Scientist: The target is a bacterial DUF4286 domain-containing protein: MIGGVVLYVVSCAFTDPAVAEAWVAWLRDGHLAEVCAAGARDAQVFRIDGDALRYDVHYRFGSRAAFERYLAEAAPRLRAEGLRRFPTALGLTYTRWVGEPVARVP

The starting nanobody, numbered sequentially along its chain, is: QVQLVESGGGLVQAGGSLRLSCAASGSVSSIVSMGWYRQAPGKERELVAAIIPILDFIYYADSVKGRFTISRDNAKNTVYLQMNSLKPEDTAVYYCAAKLAGARSRYWGQGTQVTVSS

The two are predicted to dock like this:
């Protein structure tokens, strides 16, 4: 029984390729691990195909409860640190969504 | 408004060096990053190197790592691209670019031709 897995997606679009490279490096070099220490099972960063310079970070949480704790206890600090390090004036635009699995094929 | 003026291009033999300069004027206090792009005939313009002072970050394309060095002179609002060990594949028009805070697009210089002969 696969109960309660939550996919949390943070999507970021960039107007400057150099800023995107810095952002990915920052994620790889520490931030992804911090989110995992705060309850995510894993994190993966995708460069989204197309002309727009956009990346998705996919975090999986083992339960809704784990995700809710992350949102309440860690997310405000981690988001604030991200915004301080990468001010939106550098051309970043964030969107976020959350989903649950409804089907899979082993 | 920002104006960017490139200089330093030219013809050089493979293995040689060139130093490009890009001087920025106008609303320079709003510049958040500066860098160099290049466009070879029949190819898309590509980012070569960039400097983002607020992030203490320098980017290099893989094709130029170890050969090109970007630097900045804050007092002159000027960035430089030192290009060493030049190859025929580096032949292109090199463009300086600047990104201003909050802007959707970047400002471009007129470009300077770099030609590397074998």
């Amino acid at each position: 029984m696969i109960g309660g897995v939550v996919l949390y997606v943070v999507s970021c679009a960039f107007t400057d390729p150099a800023v995107a490279e810095a952002w990915v490096a920052w994620l790889r070099d520490g931030h992804l691990a911090e989110v995992c220490a705060a309850g995510a099972r894993d994190a993966q960063v995708f460069r989204i195909d197309g002309d727009a310079l956009r990346y998705d970070v996919h975090y999986r949480f083992g339960s809704r409860a784990a995700f809710e704790r992350y949102l309440a206890e860690a997310a405000p600090r981690l988001r604030a640190e991200g915004l301080r390090r990468f001010p939106t004036a550098l051309g970043l635009t964030y969107t976020r969504w959350v989903g649950e699995p409804v089907a899979r094929v082993p | 408004q920002v104006q960017l003026v490139e200089s330093g291009g030219g013809l050089v033999q493979a293995g040689g060096s060139l130093r490009l300069s890009c001087a920025a004027s106008g609303s320079v206090s709003s510049i958040v990053s500066m860098g160099w792009y290049r466009q070879a005939p029949g190819k898309e313009r590509e980012l070569v190197a960039a400097i983002i002072p607020i992030l203490d970050f320098i980017y290099y394309a893989d094709s130029v790592k170890g050969r090109f060095t970007i630097s900045r002179d804050n007092a002159k609002n000027t960035v430089y691209l030192q290009m060493n060990s030049l190859k025929p594949e580096d032949t292109a028009v090199y463009y300086c670019a600047a990104k201003l805070a909050g802007a959707r697009s970047r400002y471009w210089g007129q470009g300077t031709q770099v030609t590397v002969s074998s």

Colleague: All structures and effects on binding here are computed predictions, with nothing measured.

Scientist: The first candidate is V32F/Y59K. The binder's Val32, in CDR1, rests against target Leu90, and its Tyr59, in CDR2, against target Glu21. What happens?

Colleague: The pair is predicted to be very harmful. No reliable binding pose emerges. Phenylalanine may be too bulky, or lysine a poor substitute for the tyrosine ring.

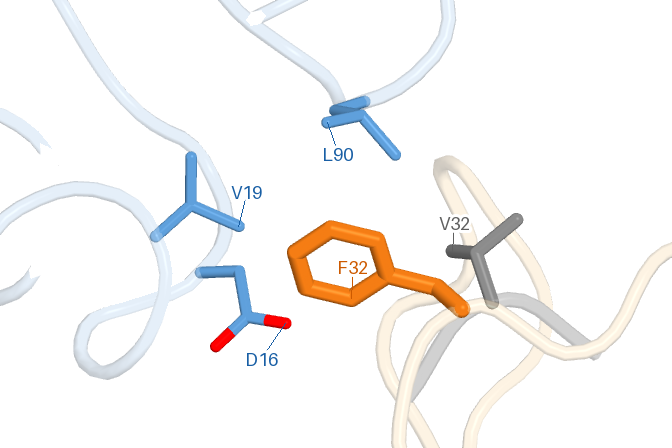
V32F is shown with the old side chain gray, the new one orange, and target Asp16, Val19 and Leu90 blue. Here and below, any dashes link polar atoms that lie close in one sampled model; the discussion ignores those that don't recur across predictions.

Scientist: What about S33T/A101I? The binder's Ser33, in CDR1, hydrogen-bonds to target Asp16, while its Ala101, in CDR3, only grazes target Ala89.

Colleague: This is predicted to be very helpful, and it becomes the parent sequence. Thr33 keeps the hydrogen bond, and Ile101 packs against target Ala89. The larger hydrophobic side chain probably covers surface that alanine could hardly reach, though neither edit is tested alone.

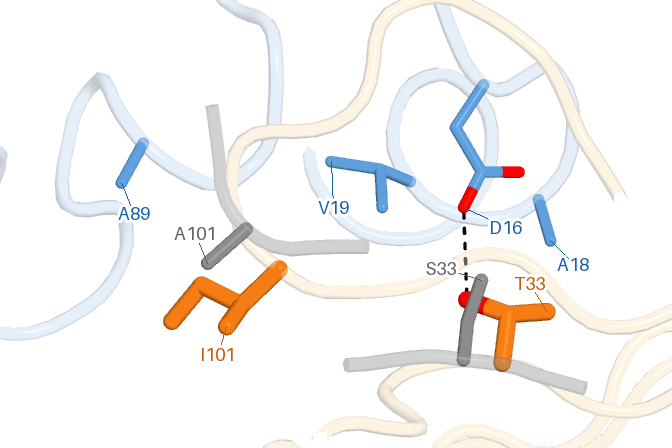
S33T/A101I appears with target Asp16, Ala18, Val19 and Ala89.

Scientist: Next is I52V/R104N/R106L. In the binder's CDR2, Ile52 contacts target Ala18 and Val19. In its CDR3, Arg104 brushes target Thr15, and Arg106 hydrogen-bonds to that residue's backbone.

Colleague: Together they are predicted to be helpful, and all three carry forward. Val52 keeps only target Ala18, Asn104 still brushes target Thr15, and Leu106 lightly touches target Thr15, Asp16 and Pro17. Binder Thr33 and framework Tyr37 gain packing on target Asp16 and Pro17, respectively. Smaller side chains may let this stretch settle closer.

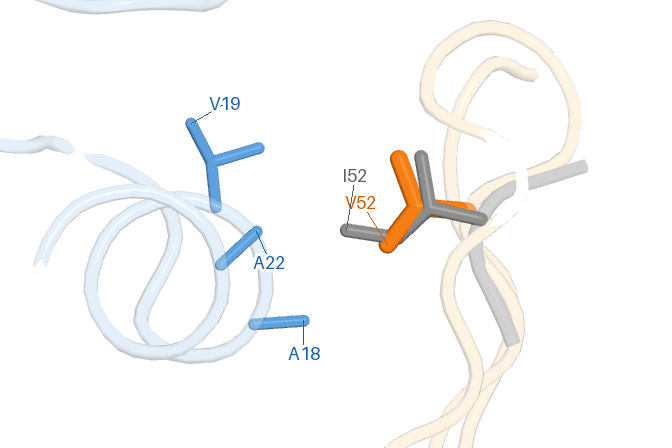
I52V is drawn with target Ala18, Val19 and Ala22.

Scientist: And Y59H/K99D? Binder Tyr59 lies against target Glu21, and CDR3's Lys99 hydrogen-bonds to target Thr15 and leans on target Asp16.

Colleague: That candidate is predicted to be very harmful, with no dependable pose. Aspartate would bring a negative charge near target Asp16, so repulsion is plausible, although losing the tyrosine may contribute.

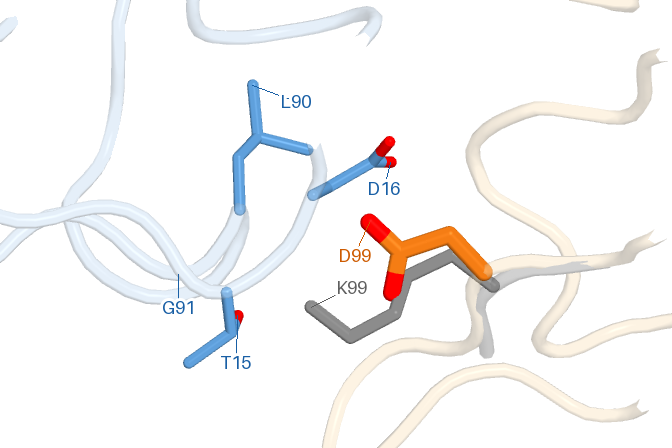
K99D is overlaid on the parent's pose with target Thr15, Asp16, Leu90 and Gly91.

Scientist: How does A50V/G102D fare? Binder Ala50, in CDR2, just reaches target Ala18, and CDR3's Gly102 shares a backbone-to-backbone hydrogen bond with target Ala89.

Colleague: It is predicted to be very harmful. The binder cannot be placed with confidence. Valine may crowd target Ala18, or aspartate may disturb the loop that presents the backbone bond.

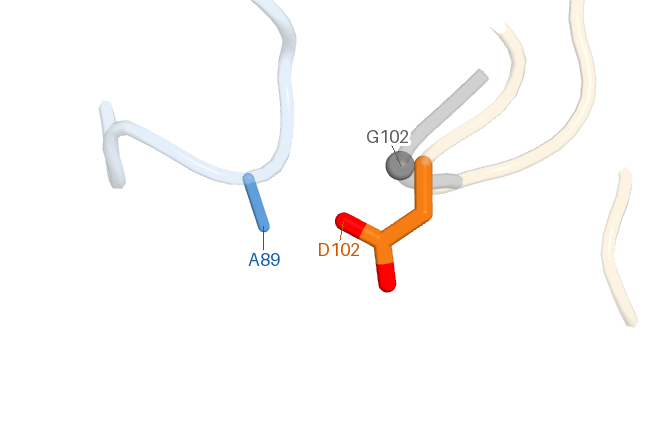
G102D is shown with target Ala89.

Scientist: Consider T33S/L55I. Binder Thr33 both hydrogen-bonds to and packs against target Asp16, and CDR2's Leu55 spans target Phe86 and Leu90.

Colleague: These edits are predicted to be harmful. Ser33 keeps the bond without the packing, while binder Leu106 gains contact with target Asp16. Ile55 holds target Phe86 but loses target Leu90, suggesting that a side chain branching nearer the backbone fits this hydrophobic patch less well.

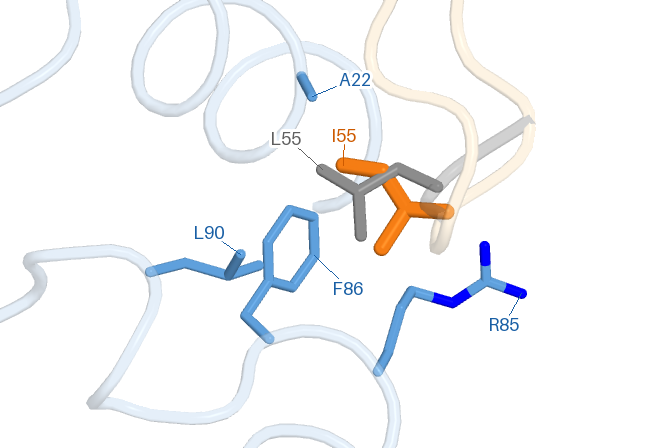
L55I appears with target Ala22, Arg85, Phe86 and Leu90.

Scientist: What of A50L/A103I? Binder Ala50 skims target Ala18, and CDR3's Ala103 skims target Thr15.

Colleague: The combination is predicted to be very harmful, leaving no trustworthy pose. A light contact need not mean spare room, and either alanine may sit where a larger side chain cannot fit.

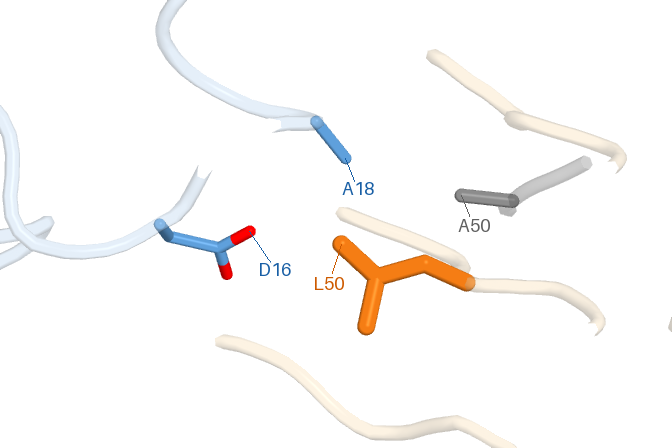
A50L is drawn with target Asp16 and Ala18.

Scientist: Then Y59L/L106P. Binder Tyr59 contacts target Glu21, and binder Leu106 lightly touches target Thr15, Asp16 and Pro17.

Colleague: This one is predicted to be harmful. Leu59 reaches target Ala18 and Glu21, but Pro106 makes no lasting contact. Binder Leu55 gains target Val19, while binder Thr33 loses its packing on target Asp16, and framework Tyr37 and Leu47 both lose target Pro17. Proline's constrained backbone may shift how the binder sits.

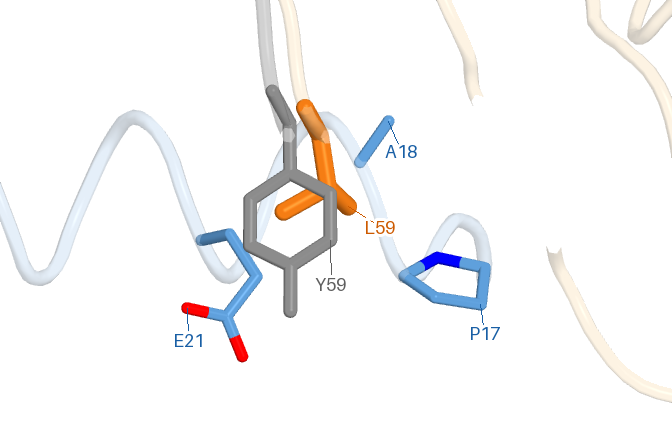
Y59L is shown with target Pro17, Ala18 and Glu21.

Scientist: What does A50R/L55W/A103L do? The binder's two alanines graze target Ala18 and Thr15, respectively, and its Leu55 covers target Phe86 and Leu90.

Colleague: The trio is predicted to be very harmful. No convincing pose forms. Every edit adds bulk, so crowding is a reasonable guess, but it cannot be pinned on one position.

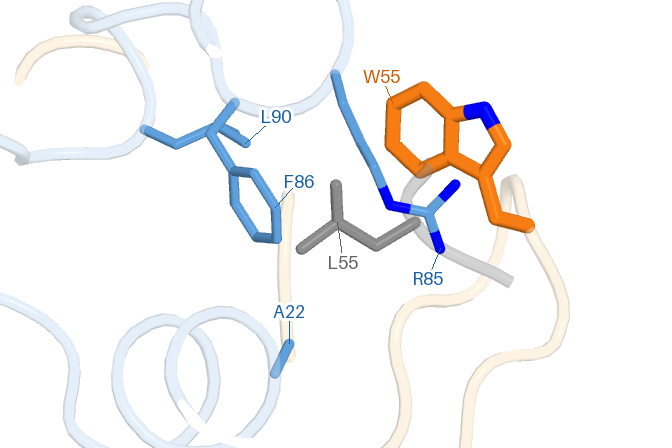
L55W is overlaid on the parent's pose with target Ala22, Arg85, Phe86 and Leu90.

Scientist: And I101A/S105Q/L106R? In the binder's CDR3, Ile101 sits against target Ala89, Ser105 has no consistent partner, and Leu106 brushes target Thr15 through Pro17.

Colleague: They are predicted to be harmful. Ala101 hardly reaches target Ala89, Gln105 finds no steady partner, and Arg106 regains its bond to target Thr15's backbone. Binder Leu55 picks up target Val19, but binder Thr33, Tyr37 and Leu47 lose packing on target Asp16, Pro17 and Ala18, respectively. The restored bond apparently does not repay the lost packing.

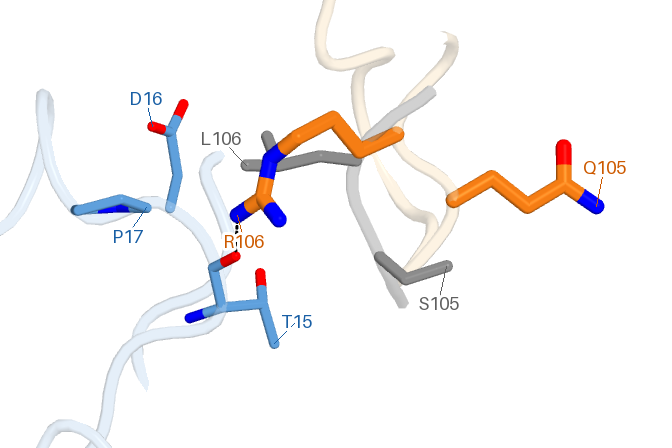
S105Q/L106R appears with target Thr15, Asp16 and Pro17.

Scientist: Next comes T33S/K99H. Binder Thr33 and Lys99 both pack against target Asp16, with the threonine hydrogen-bonding to it and the lysine to target Thr15.

Colleague: This pair is predicted to be helpful and gives the new parent sequence. His99 packs against target Thr15, Asp16 and Leu90, and both it and Ser33 hydrogen-bond to that aspartate. Binder Leu106 also gains packing there. The histidine ring probably suits this spot by combining a polar bond with a broad contact surface, though its effect is not isolated.

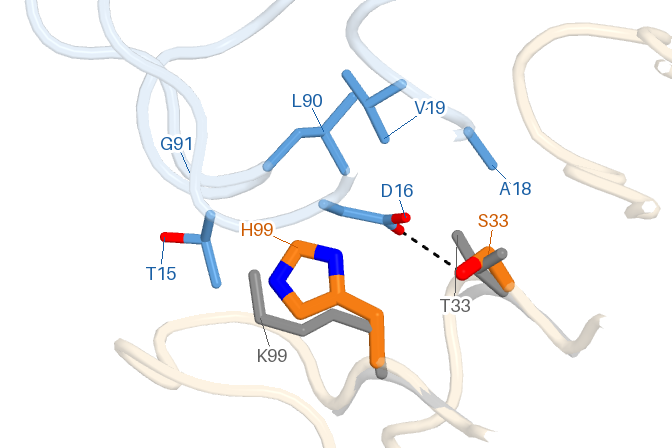
T33S/K99H is drawn with target Thr15, Asp16, Ala18, Val19, Leu90 and Gly91.

Scientist: How about Y59D/S105Y? Binder Tyr59 rests on target Glu21, and binder Ser105 now grazes target Thr15.

Colleague: The change is predicted to be very harmful. Asp59 still contacts target Glu21, putting two negative charges close together, while Tyr105 remains marginal. Repulsion is the likeliest explanation.

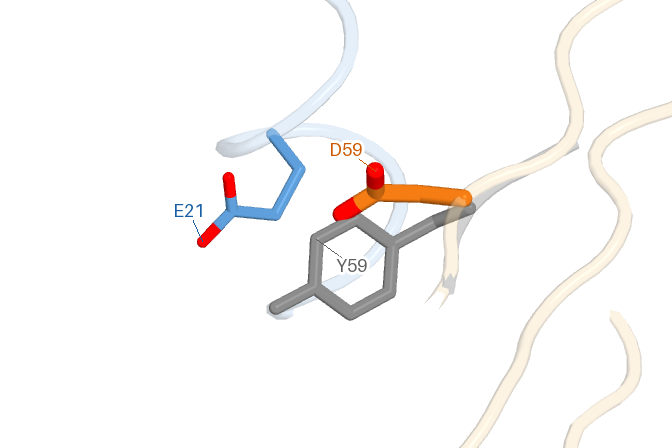
Y59D is shown with target Glu21.

Scientist: Take L55I/Y59F/G102L. The binder's Leu55 contacts target Phe86 and Leu90, its Tyr59 meets target Glu21, and its Gly102 bonds to the backbone of target Ala89.

Colleague: That set is predicted to be harmful. Phe59 keeps its contact, and Leu102 keeps the backbone bond and adds packing on target Ala89, so the bond does not require glycine. Ile55 again loses target Leu90, a plausible cause, although the other edits may also cost something.

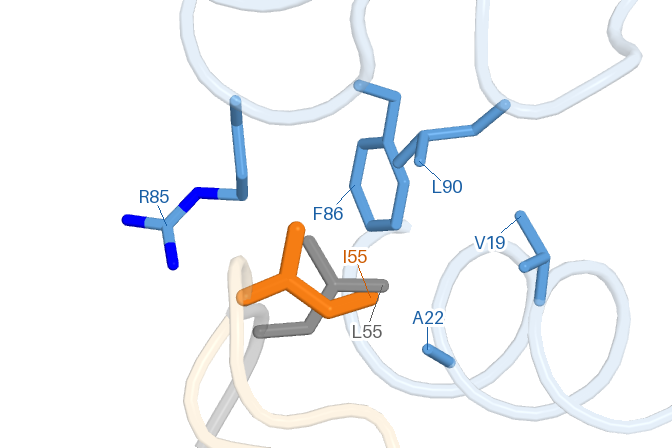
L55I appears with target Val19, Ala22, Arg85, Phe86 and Leu90.

Scientist: What happens with H99L/L106R? Binder His99 touches target Thr15, Asp16 and Leu90 and hydrogen-bonds to the aspartate, which binder Leu106 also contacts.

Colleague: It is predicted to be very harmful. Leu99 retains only packing on target Asp16, and Arg106 bonds to target Thr15's backbone. Leucine's side chain cannot hydrogen-bond, so it probably covers the carboxylate without satisfying it.

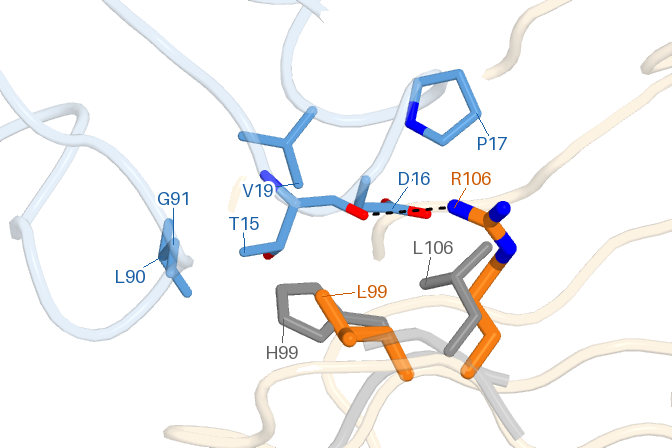
H99L/L106R is drawn with target Thr15, Asp16, Pro17, Val19, Leu90 and Gly91.

Scientist: And Y59L/S105P? Binder Tyr59 lies on target Glu21, with binder Ser105 just touching target Thr15.

Colleague: This candidate is predicted to be harmful. Both new residues keep those contacts, and binder Leu55 and His99 gain target Val19 and Pro17, respectively. However, His99 loses its bond to target Asp16, and framework Tyr37 and Leu47 lose target Pro17. Either edit may tilt the binder away from those contacts.

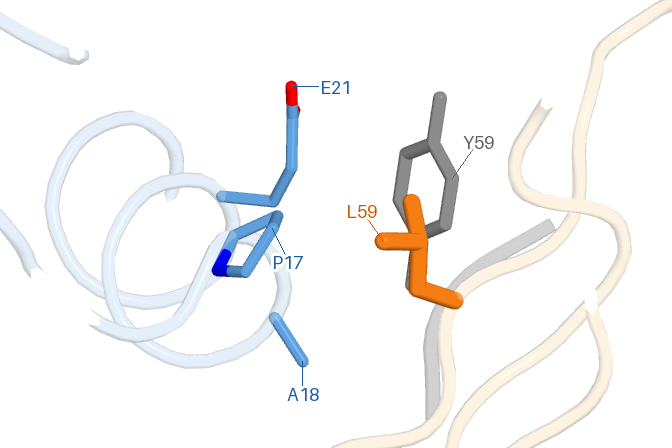
Y59L is shown with target Pro17, Ala18 and Glu21.

Scientist: What about V32L/S33R? Binder Val32 meets target Leu90, and binder Ser33 hydrogen-bonds to target Asp16.

Colleague: The two are predicted to be very harmful, and the pose becomes uncertain. Arginine complements aspartate in charge but may be too long for a site that accommodates serine or threonine. Leucine could add crowding.

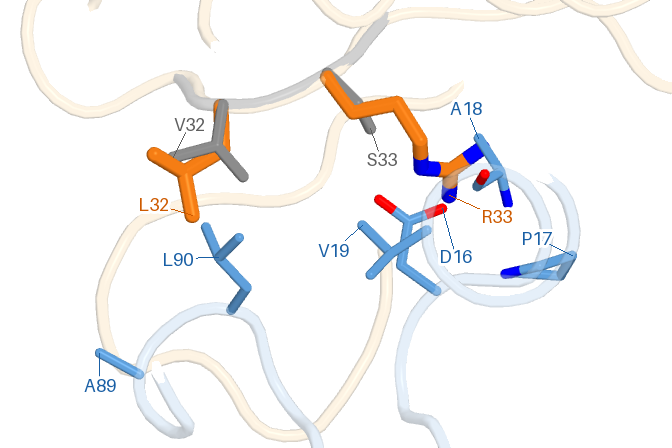
V32L/S33R is overlaid on the parent's pose with target Asp16, Pro17, Ala18, Val19, Ala89 and Leu90.

Scientist: How does V32T/S33D/F57Y fare? The binder's Val32 contacts target Leu90, its Ser33 bonds to target Asp16, and its Phe57, in CDR2, lies along target Glu21, Ala22 and Ala25.

Colleague: These are predicted to be very harmful, with no reliable pose to inspect. Asp33 may repel target Asp16, while the other edits add hydroxyl groups to largely nonpolar contacts.

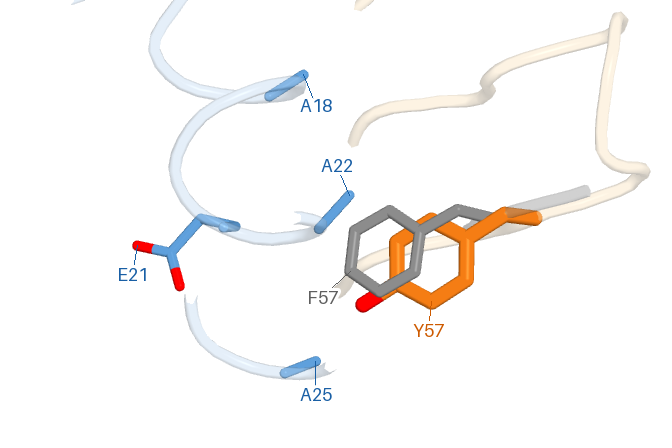
F57Y is overlaid on the parent's pose with target Ala18, Glu21, Ala22 and Ala25.

Scientist: Which design is best overall?

Colleague: The parent sequence formed by T33S/K99H, which is predicted to be far better than the start. It carries I52V/K99H/A101I/R104N/R106L, with position 33 back to serine: QVQLVESGGGLVQAGGSLRLSCAASGSVSSIVSMGWYRQAPGKERELVAAIVPILDFIYYADSVKGRFTISRDNAKNTVYLQMNSLKPEDTAVYYCAAHLIGANSLYWGQGTQVTVSS

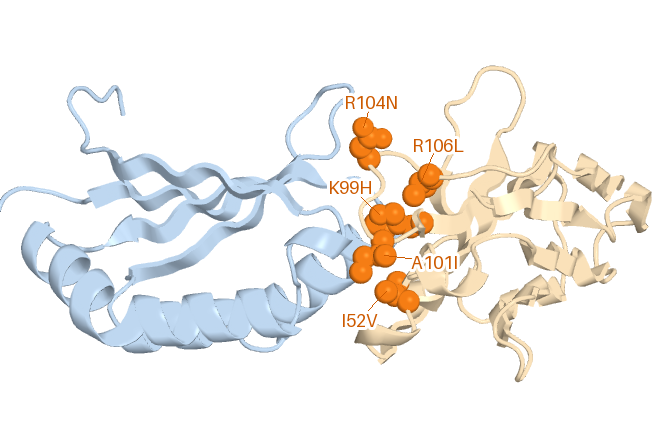
The whole final complex shows the target pale blue, the binder pale orange, and side chains that differ from the start as orange spheres.

Scientist: So what does this target want from a binder?

Colleague: The predictions favor surrounding target Asp16 with a small hydroxyl side chain at binder position 33, histidine at 99 and leucine at 106. For the target's hydrophobic Phe86, Ala89 and Leu90, they favor nonpolar packing from binder Val32, Ile54, Leu55 and Ile101, plus the backbone bond from Gly102. Along the target helix from Pro17 to Ala25, binder Tyr37, Leu47, Val52, Phe57 and Tyr59 supply aromatic and aliphatic surface.

They disfavor acidic residues at binder positions 33, 59 and 99, which face target carboxylates, as well as extra bulk at 32, 50 and 103, isoleucine at 55, and proline at 105 or 106. Because the edits come in groups, each single-position preference remains an inference.